Antibody Fv substitutions against Antitoxin

Target, Antitoxin: MSEAEDRIVVNPKVMGGKPIIKGTRIPVYFILELLSNGWSIDDILREYPHLSREDVLAAIKYAAKVLREKVIVKA

Starting Fv, numbered sequentially along each chain: VH: QVQLVQSGAEVKKPGASVKVSCKASGYTFIFFGINWMRQAPGQGLEWMGWIHYILMEEKYADKFQGRVTFTLDTSISTAYMELSRLRSDDTAVYYCARMPFLDFARHNYWGQGTLVTVSS VL: DVVMTQSPLSLPVTLGQPASISCRSSQSVVDSYENYYLHWYLQKPGQSPQLLIYKVPDSISGVPDRFSGSGSGTDFTLKISRVEAEDVGVYYCMQAFDDALTFGQGTKLEIK

The two are predicted to dock like this:
């Protein structure tokens, strides 16, 4: 399984620098919004078939890492 | 099942405005964007722009900037496109299409189209 | 703005024969991750457009495998290996490289 950091990128010119899934404009927070509204990973992949399961898991892992390591530097 | 139902045909005079509605059903409205396109008689497709509730963003094609406004009423799962200062060359079928996200061309679900005729 | 140019604009084809449609963009529609933001749509008579190819070369589920997309950079091709009567309509290429979209002029495919 690929490292989550390899699948999540930050580009200042895309989504205002918010973390996105590599090769897309889909921000990590959007994936979390879908999950929080009851979407399964399979639901996400059905509607966004260019995403992989690994991409969704990478978004979750990225968010977990951010919450664990740094609180005040994100803005 | 996903469905986009647009408002009925309209006839307008030059200088007027038109507001086309696009009512969505069969999915969670706020998690998908809405693209707007039009097609003049005998012509190709022309992109007008998009709006996306969760992203709180909208984009207008340069050609329509200043004349078109997209709005959403999330309480009734409906998107609106309003085009002002109509000209005869605005006569077209206007389409809404669901946009899975800004990455981009997934217009799997389109409205049936709304004919807007602008004539003197 | 990226200009999309299709050829031919009119394409009469005999049933069962192959067909090929070219699309050229005025600038590259490939990002640094090798995503090809070039898509193909079919608008059948009296219908709304439907997506055939999403980010060349990927087909959409349910699209017959006789449709294939290829190309790179600025030059793209849609091929139909054996044209069927249901394939009649207008084919559009569309770029979505940035957050603005552009369609080609359309290619009207007809059975002769």
């Amino acid at each position: 399984m690929s490292e989550a950091e390899d699948r999540i990128v930050v580009n200042p010119k895309v989504m205002g620098g918010k973390p996105i899934i590599k090769g897309t404009r889909i921000p990590v927070y959007f994936i979390l919004e879908l999950l929080s509204n009851g979407w399964s990973i399979d639901d996400i992949l059905r509607e966004y078939p260019h995403l992989s399961r690994e991409d969704v898991l990478a978004a979750i892992k990225y968010a977990a890492k951010v919450l664990r390591e740094k609180v005040i530097v994100k803005a | 099942q996903v469905q986009l139902v647009q408002s009925g045909a309209e006839v307008k005079k030059p200088g007027a405005s038109v507001k086309v509605s696009c009512k969505a059903s069969g999915y969670t409205f706020i998690f998908f964007g809405i693209n707007w396109m039009r097609q003049a008689p005998g012509q190709g497709l022309e992109w007008m722009g998009w709006i996306h509730y969760i992203l709180m963003e909208e984009k207008y094609a340069d050609k329509f900037q200043g004349r078109v406004t997209f709005t959403l009423d999330t309480s009734i799962s409906t998107a609106y496109m309003e085009l002002s200062r109509l000209r005869s060359d605005d006569t077209a079928v206007y389409y809404c299409a669901r946009m899975p996200f800004l990455d981009f061309a997934r217009h799997n679900y389109w409205g049936q189209g709304t004919l807007v005729t602008v004539s003197s | 703005d990226v200009v999309m140019t299709q050829s031919p604009l009119s394409l009469p084809v005999t049933l069962g024969q192959p067909a090929s449609i070219s699309c050229r963009s005025s600038q590259s529609v490939v990002d640094s991750y090798e995503n090809y933001y070039l898509h193909w749509y079919l608008q059948k008579p009296g219908q709304s457009p439907q997506l055939l190819i999403y980010k060349v070369p990927d087909s959409i589920s349910g699209v017959p495998d006789r449709f294939s997309g290829s190309g790179s950079g600025t030059d793209f091709t849609l091929k139909i290996s054996r044209v069927e009567a249901e394939d009649v309509g207008v084919y559009y290429c569309m770029q979505a490289f940035d957050d603005a979209l552009t369609f080609g002029q359309g290619t009207k495919l007809e059975i002769k």

All structures and binding effects here are computed predictions, not measurements.

1. VH R106→S / VL Y37→R. R106 rests against target P49, and Y37 grazes target G23. Predicted affinity is about unchanged, so the starting design remains the current lead. Neither new residue holds a contact, suggesting that both old side chains are dispensable at this stage.

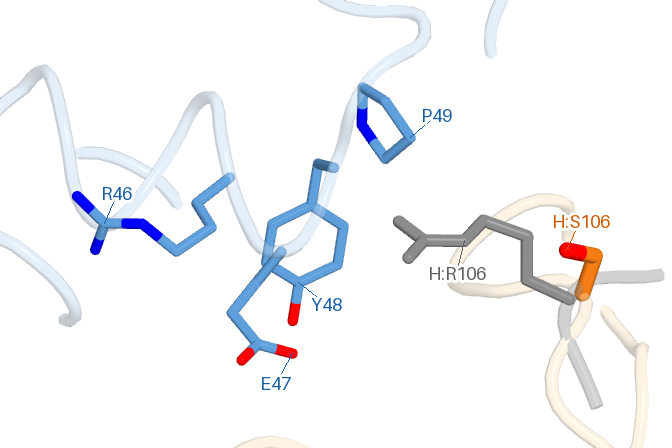
VH R106→S with target R46, E47, Y48 and P49 (old side chain gray, new orange, target blue). Each close-up shows one of several predicted models, with close polar atoms joined by dashes; some don't hold up in repeat predictions, and the text doesn't count them.

2. VH F31→Y / VL D99→I. F31 contacts target F30, E33, L34 and N37, with a backbone hydrogen bond to Y48; D99 brushes target R25. The variant is predicted to bind similarly and is set aside. Y31 keeps target L34 and Y48 and reaches W39, so either ring seems tolerated.

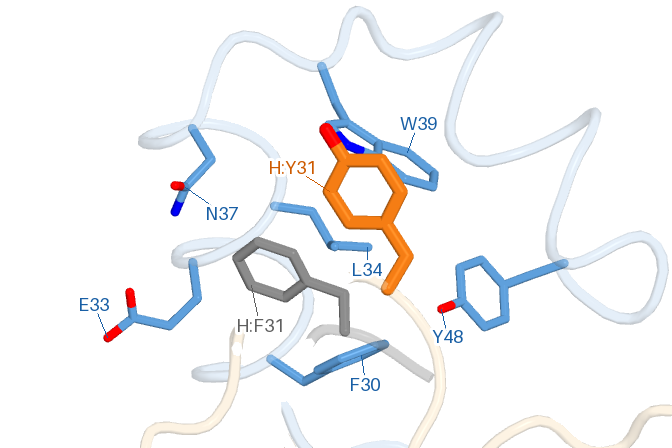
VH F31→Y with target F30, E33, L34, N37, W39 and Y48.

3. VH P100→E / VH F101→W. Both old residues touch target Y48, and F101 also covers target R25, I26, P27 and F30. Little affinity change is expected, and the current lead stands. W101 hydrogen-bonds to the target R25 backbone, perhaps offsetting repulsion between E100 and target E47.

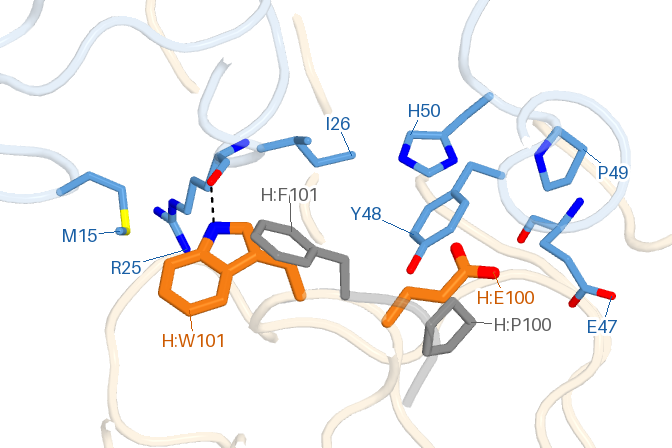
VH P100→E / VH F101→W with target R25, I26, E47 and Y48.

4. VH F31→Y / VH R106→K. F31 lies along the target helix from F30 to N37, and R106 meets target P49. Predicted binding holds level; neither substitution is kept. The Fv shifts, with Y31 on target L34, N37 and W39 and K106 disengaged. New CDR-H2 contacts with target Y29 and F30 may compensate for lost CDR-H3 packing.

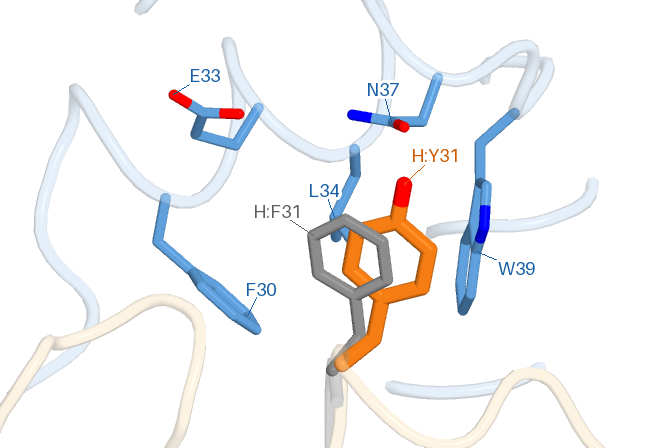
VH F31→Y with target F30, E33, L34, N37 and W39.

5. VH M56→G / VH R106→G. M56 has no lasting contact, while R106 touches target P49. The pair is predicted to be neutral, leaving the current lead in place. Neither glycine engages the target, so that P49 contact appears to contribute little.

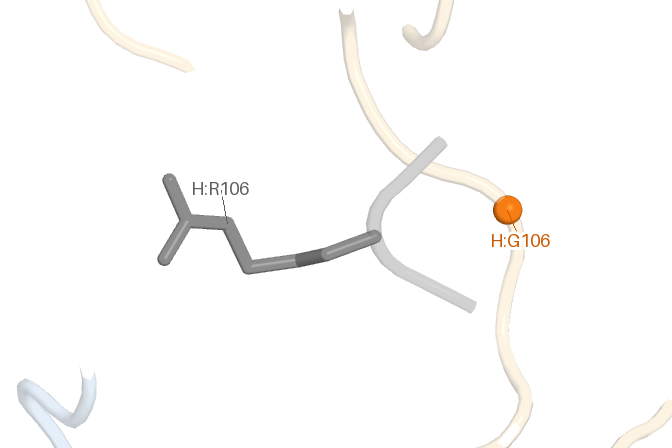
VH R106→G, with the old binder overlaid on the new pose.

6. VH I54→Y / VH L102→F. I54 sits against target F30, and L102 skims target M15 and R25. Predicted affinity increases, and this becomes the current lead. Y54 keeps target F30 and hydrogen-bonds to E33, while F102 nestles against target M15, I26, P27 and F30. The larger ring plausibly fills this hydrophobic patch better, though either substitution could supply the gain.

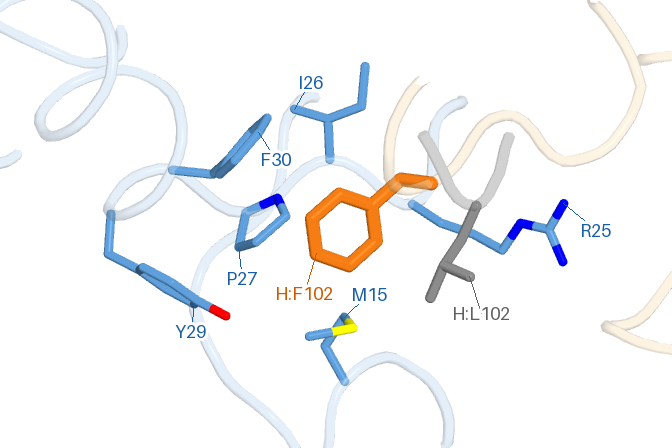
VH L102→F with target M15, I26, P27 and F30.

7. VH F104→T / VL Y54→F. F104 grazes target R25, and the framework residue VL Y54 leans on target H50. The pair is expected to reduce affinity and is dropped. The pose shifts, VL F54 meets target P49, and VH F102 loses target M15 and P27. One or both original residues may help orient the Fv.

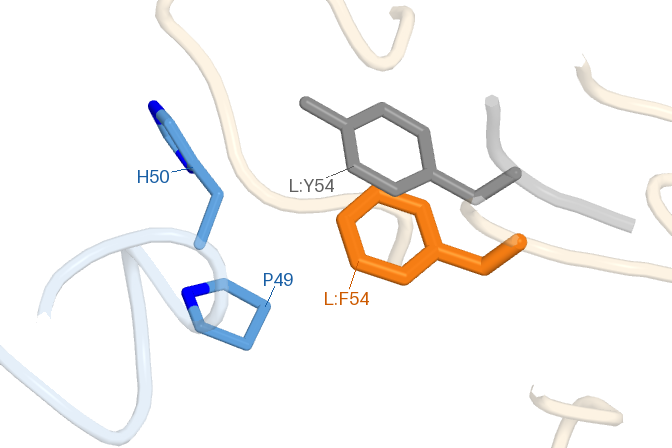
VL Y54→F with target P49 and H50.

8. VH I34→M / VH R106→G. I34 holds no target contact; R106 now hydrogen-bonds to the target E47 backbone besides touching P49. The result is a predicted loss, so the current lead stays. Neither replacement engages the target. Losing the bond, absent in the starting design, may explain why removing arginine now seems costly.

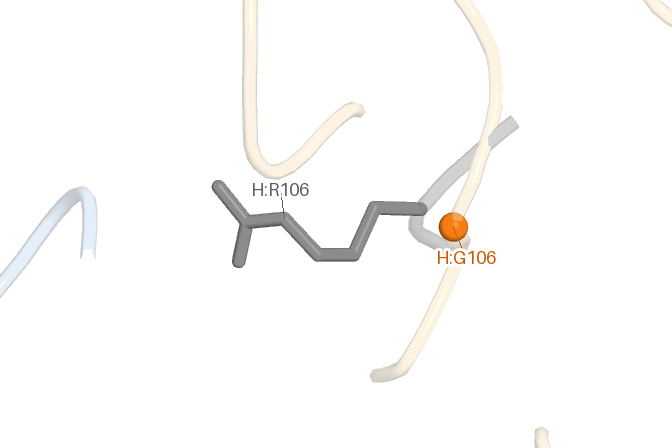
VH R106→G, with the old binder superimposed on the new pose.

9. VH F31→Y / VL Y33→D. F31 contacts target L34, N37 and W39, and Y33 covers target K22 and G23. The variant is predicted to bind worse and is discarded. No reliable pose emerges to explain this. Since Y31 is tolerated in earlier trials, losing the VL ring is the likelier cause.

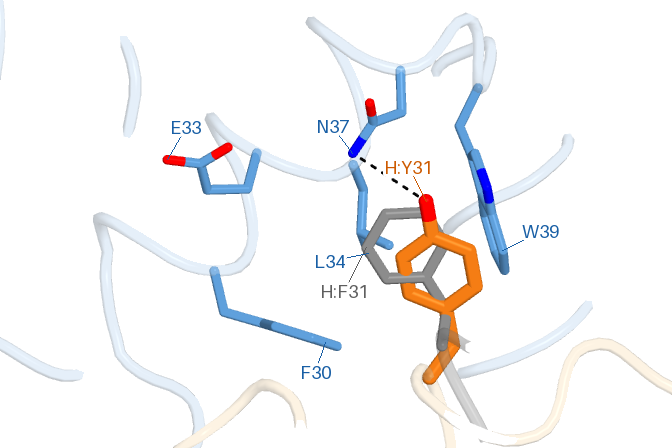
VH F31→Y with target F30, E33, L34, N37 and W39.

10. VH R106→G / VL L101→S. R106 engages the target E47 backbone and P49, whereas L101 has no stable partner on the target. Predicted affinity decreases, and neither is retained. Both new residues lack steady contacts. The parallel with trial 8 points toward the missing arginine bond.

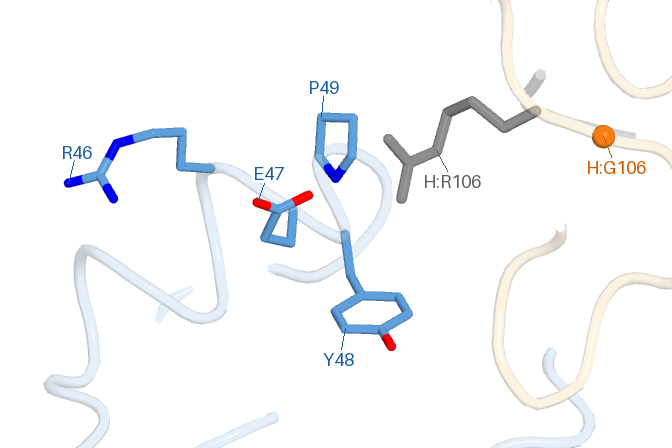
VH R106→G with target R46, E47, Y48 and P49.

11. VH P100→H / VL Y33→F. P100 rests on target Y48, and Y33 on target K22 and G23. The pair is predicted to boost binding and joins the current lead. VH H100 keeps target Y48 and hydrogen-bonds to E47 through both its side chain and backbone. F33 meets target I20 and G23, and VH T28 gains a hydrogen bond to target W39. Histidine, a hydrogen-bond donor, probably suits this acidic neighbor better than proline or glutamate, although its effect is not isolated.

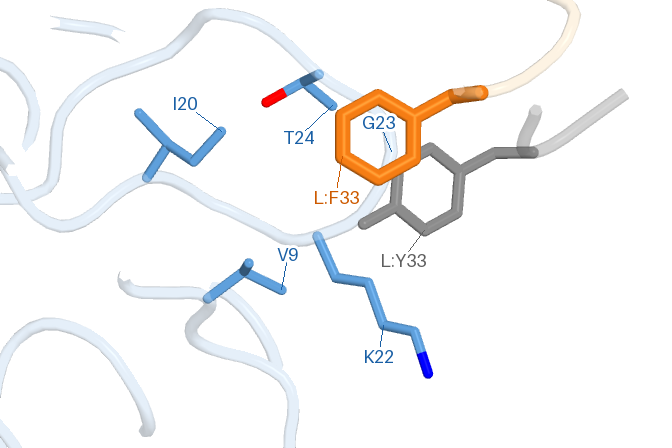
VL Y33→F with target I20, K22 and G23.

12. VH F32→Y / VH F102→L. F32 lies against target W39 and E47, and F102 against target M15, I26, P27 and F30. A large predicted loss leaves the current lead unchanged. The pose is too uncertain to assign contacts. Leucine may underfill the patch, or the added hydroxyl may fit poorly.

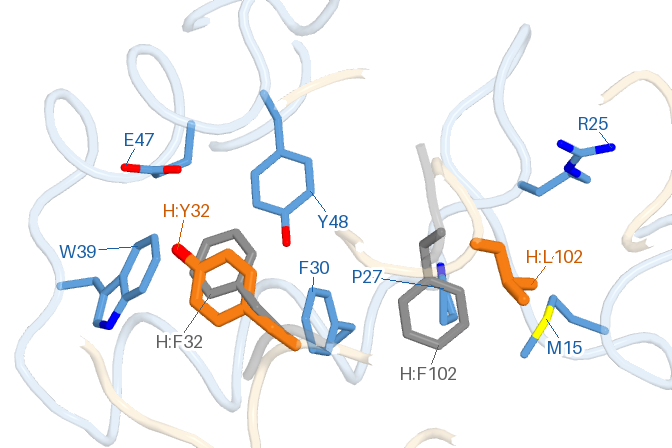
VH F32→Y / VH F102→L with target M15, P27, F30, W39 and E47.

13. VH F32→Y / VH F102→E. Again, F32 touches target W39 and E47, and F102 occupies the hydrophobic patch. Predicted affinity decreases sharply, and the pair is dropped. There is no dependable pose. Burying a charge is probably unfavorable, but Y32 could contribute both here and in trial 12.

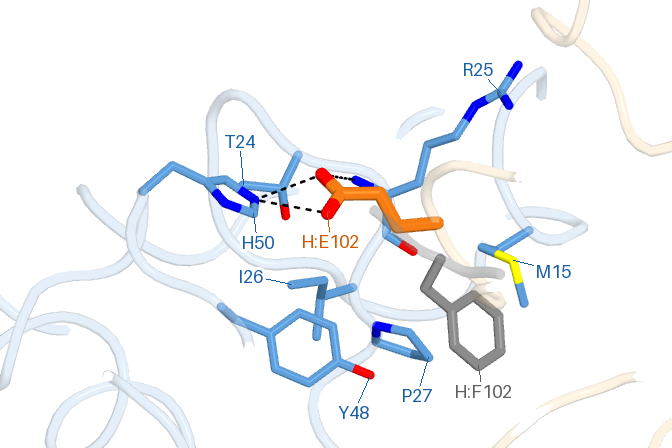
VH F102→E with target M15, R25, I26 and P27.

14. VH R98→K / VH R106→K. R98 forms a salt bridge with target E47, whose backbone bonds to R106. The variant is predicted to bind far worse and is not kept. K98 preserves the bridge, but K106 only brushes target E47 and P49, and VH T28 loses its bond to target W39. Charge alone seems insufficient; arginine's reach and hydrogen-bonding geometry may matter.

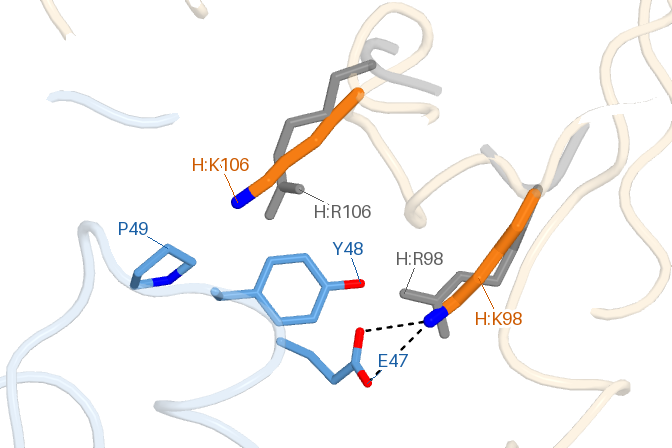
VH R98→K / VH R106→K with target E47, Y48 and P49.

15. VH H52→F / VH E57→A. Neither CDR-H2 residue maintains a target contact. The pair is expected to enhance affinity and enters the current lead. F52 and A57 also lack steady contacts, so the interface offers no direct explanation.

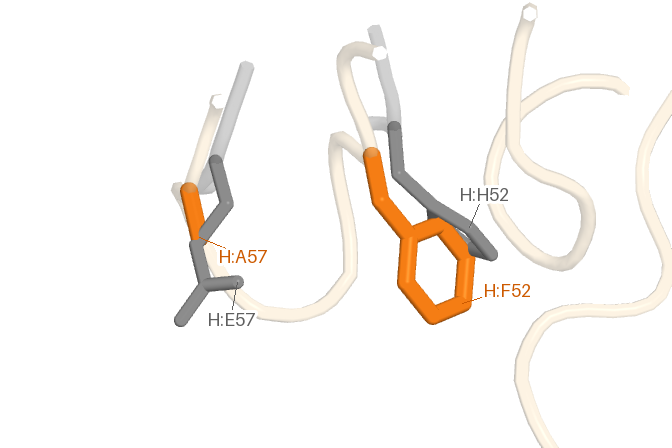
VH H52→F / VH E57→A, with no target residue near enough to draw.

16. VH F101→H / VL F97→L. F101 by now has no persistent contact, and the F97 backbone hydrogen-bonds to target R25. These substitutions are predicted to diminish binding, so the current lead stands. H101 reaches target F30 and L97 keeps the backbone bond, but VH R106 loses its bond to target E47, a possible cause.

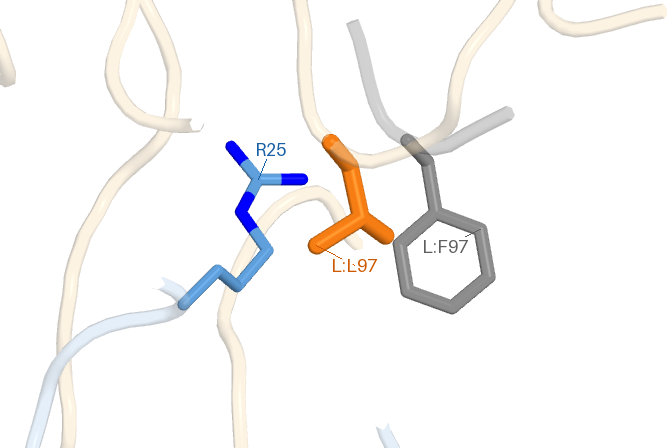
VL F97→L with target R25.

17. VH F101→H / VH F104→P. F101 lacks a stable contact, and F104 skims target G23. This gives a predicted loss and is set aside. H101 touches target F30 and makes a backbone bond to Y48, yet VH R106 again loses its bond, and VH F31 leaves target F30 and E33. Both H101 trials suggest that phenylalanine here supports the loop's arrangement.

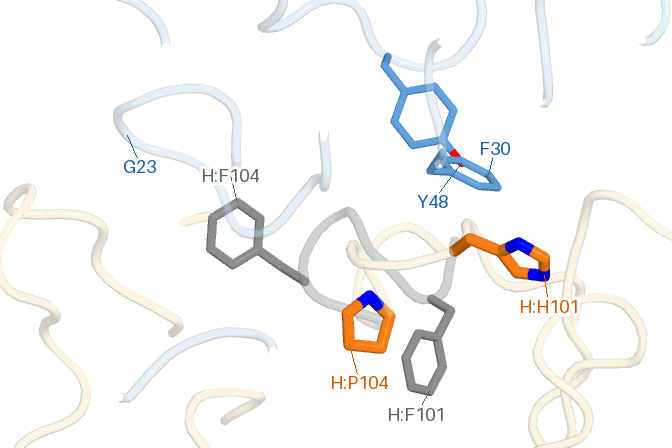
VH F101→H / VH F104→P with target G23, F30 and Y48.

18. VH Y54→H / VH F102→W. Y54 contacts target Y29, F30 and E33; F102 covers target M15, I26, P27 and F30. The pair is expected to reduce affinity greatly and is discarded. H54 hydrogen-bonds to target E33 but loses Y29, while W102 retains only target M15. Tryptophan may be too bulky for the patch, though the smaller ring at VH 54 could share responsibility.

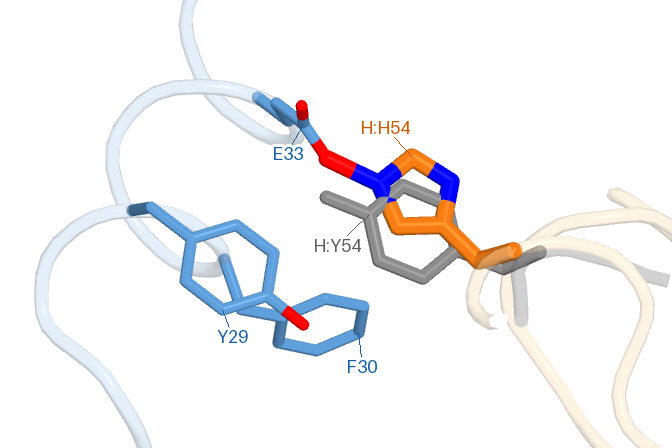
VH Y54→H with target Y29, F30 and E33.

The best design comes from trial 15 and carries VH H52→F / I54→Y / E57→A / P100→H / L102→F with VL Y33→F. It is predicted to bind far better than the start, with moderate confidence in the modelled interface.

Final Fv: VH: QVQLVQSGAEVKKPGASVKVSCKASGYTFIFFGINWMRQAPGQGLEWMGWIFYYLMAEKYADKFQGRVTFTLDTSISTAYMELSRLRSDDTAVYYCARMHFFDFARHNYWGQGTLVTVSS VL: DVVMTQSPLSLPVTLGQPASISCRSSQSVVDSFENYYLHWYLQKPGQSPQLLIYKVPDSISGVPDRFSGSGSGTDFTLKISRVEAEDVGVYYCMQAFDDALTFGQGTKLEIK

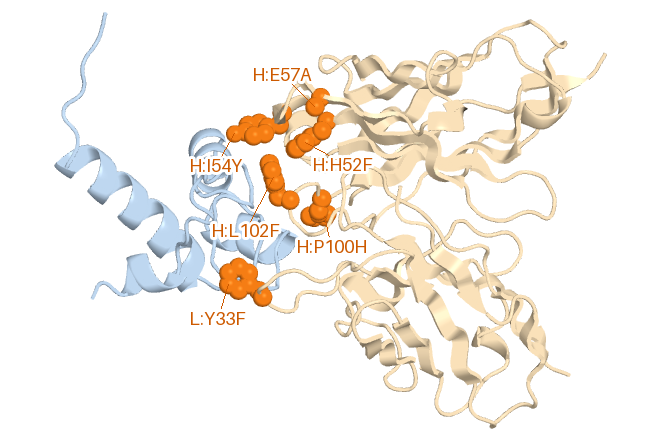
The final complex, with the target pale blue, the binder pale orange and substituted side chains as orange spheres.

The predictions favor aromatic rings on the target's nonpolar surfaces: VH F102 on target M15, I26, P27 and F30, VH Y54 and F31 along the helix bearing target F30 and E33, and VH F32 beside target W39. Around target E47 they favor a salt bridge from VH R98 and hydrogen bonds from VH H100 and R106. In VL, they favor a ring at position 33 near target G23 and tyrosine at 54 against target H50. Away from direct contact, VH F52 with A57 is preferred, as is keeping VH F101.

Because substitutions come in pairs, individual assignments remain inferences. With that limit, the predictions argue against smaller, charged or bulkier residues at VH 102, tyrosine at VH 32, histidine at VH 101, aspartate at VL 33, and shortening VH R106 once it bonds to target E47.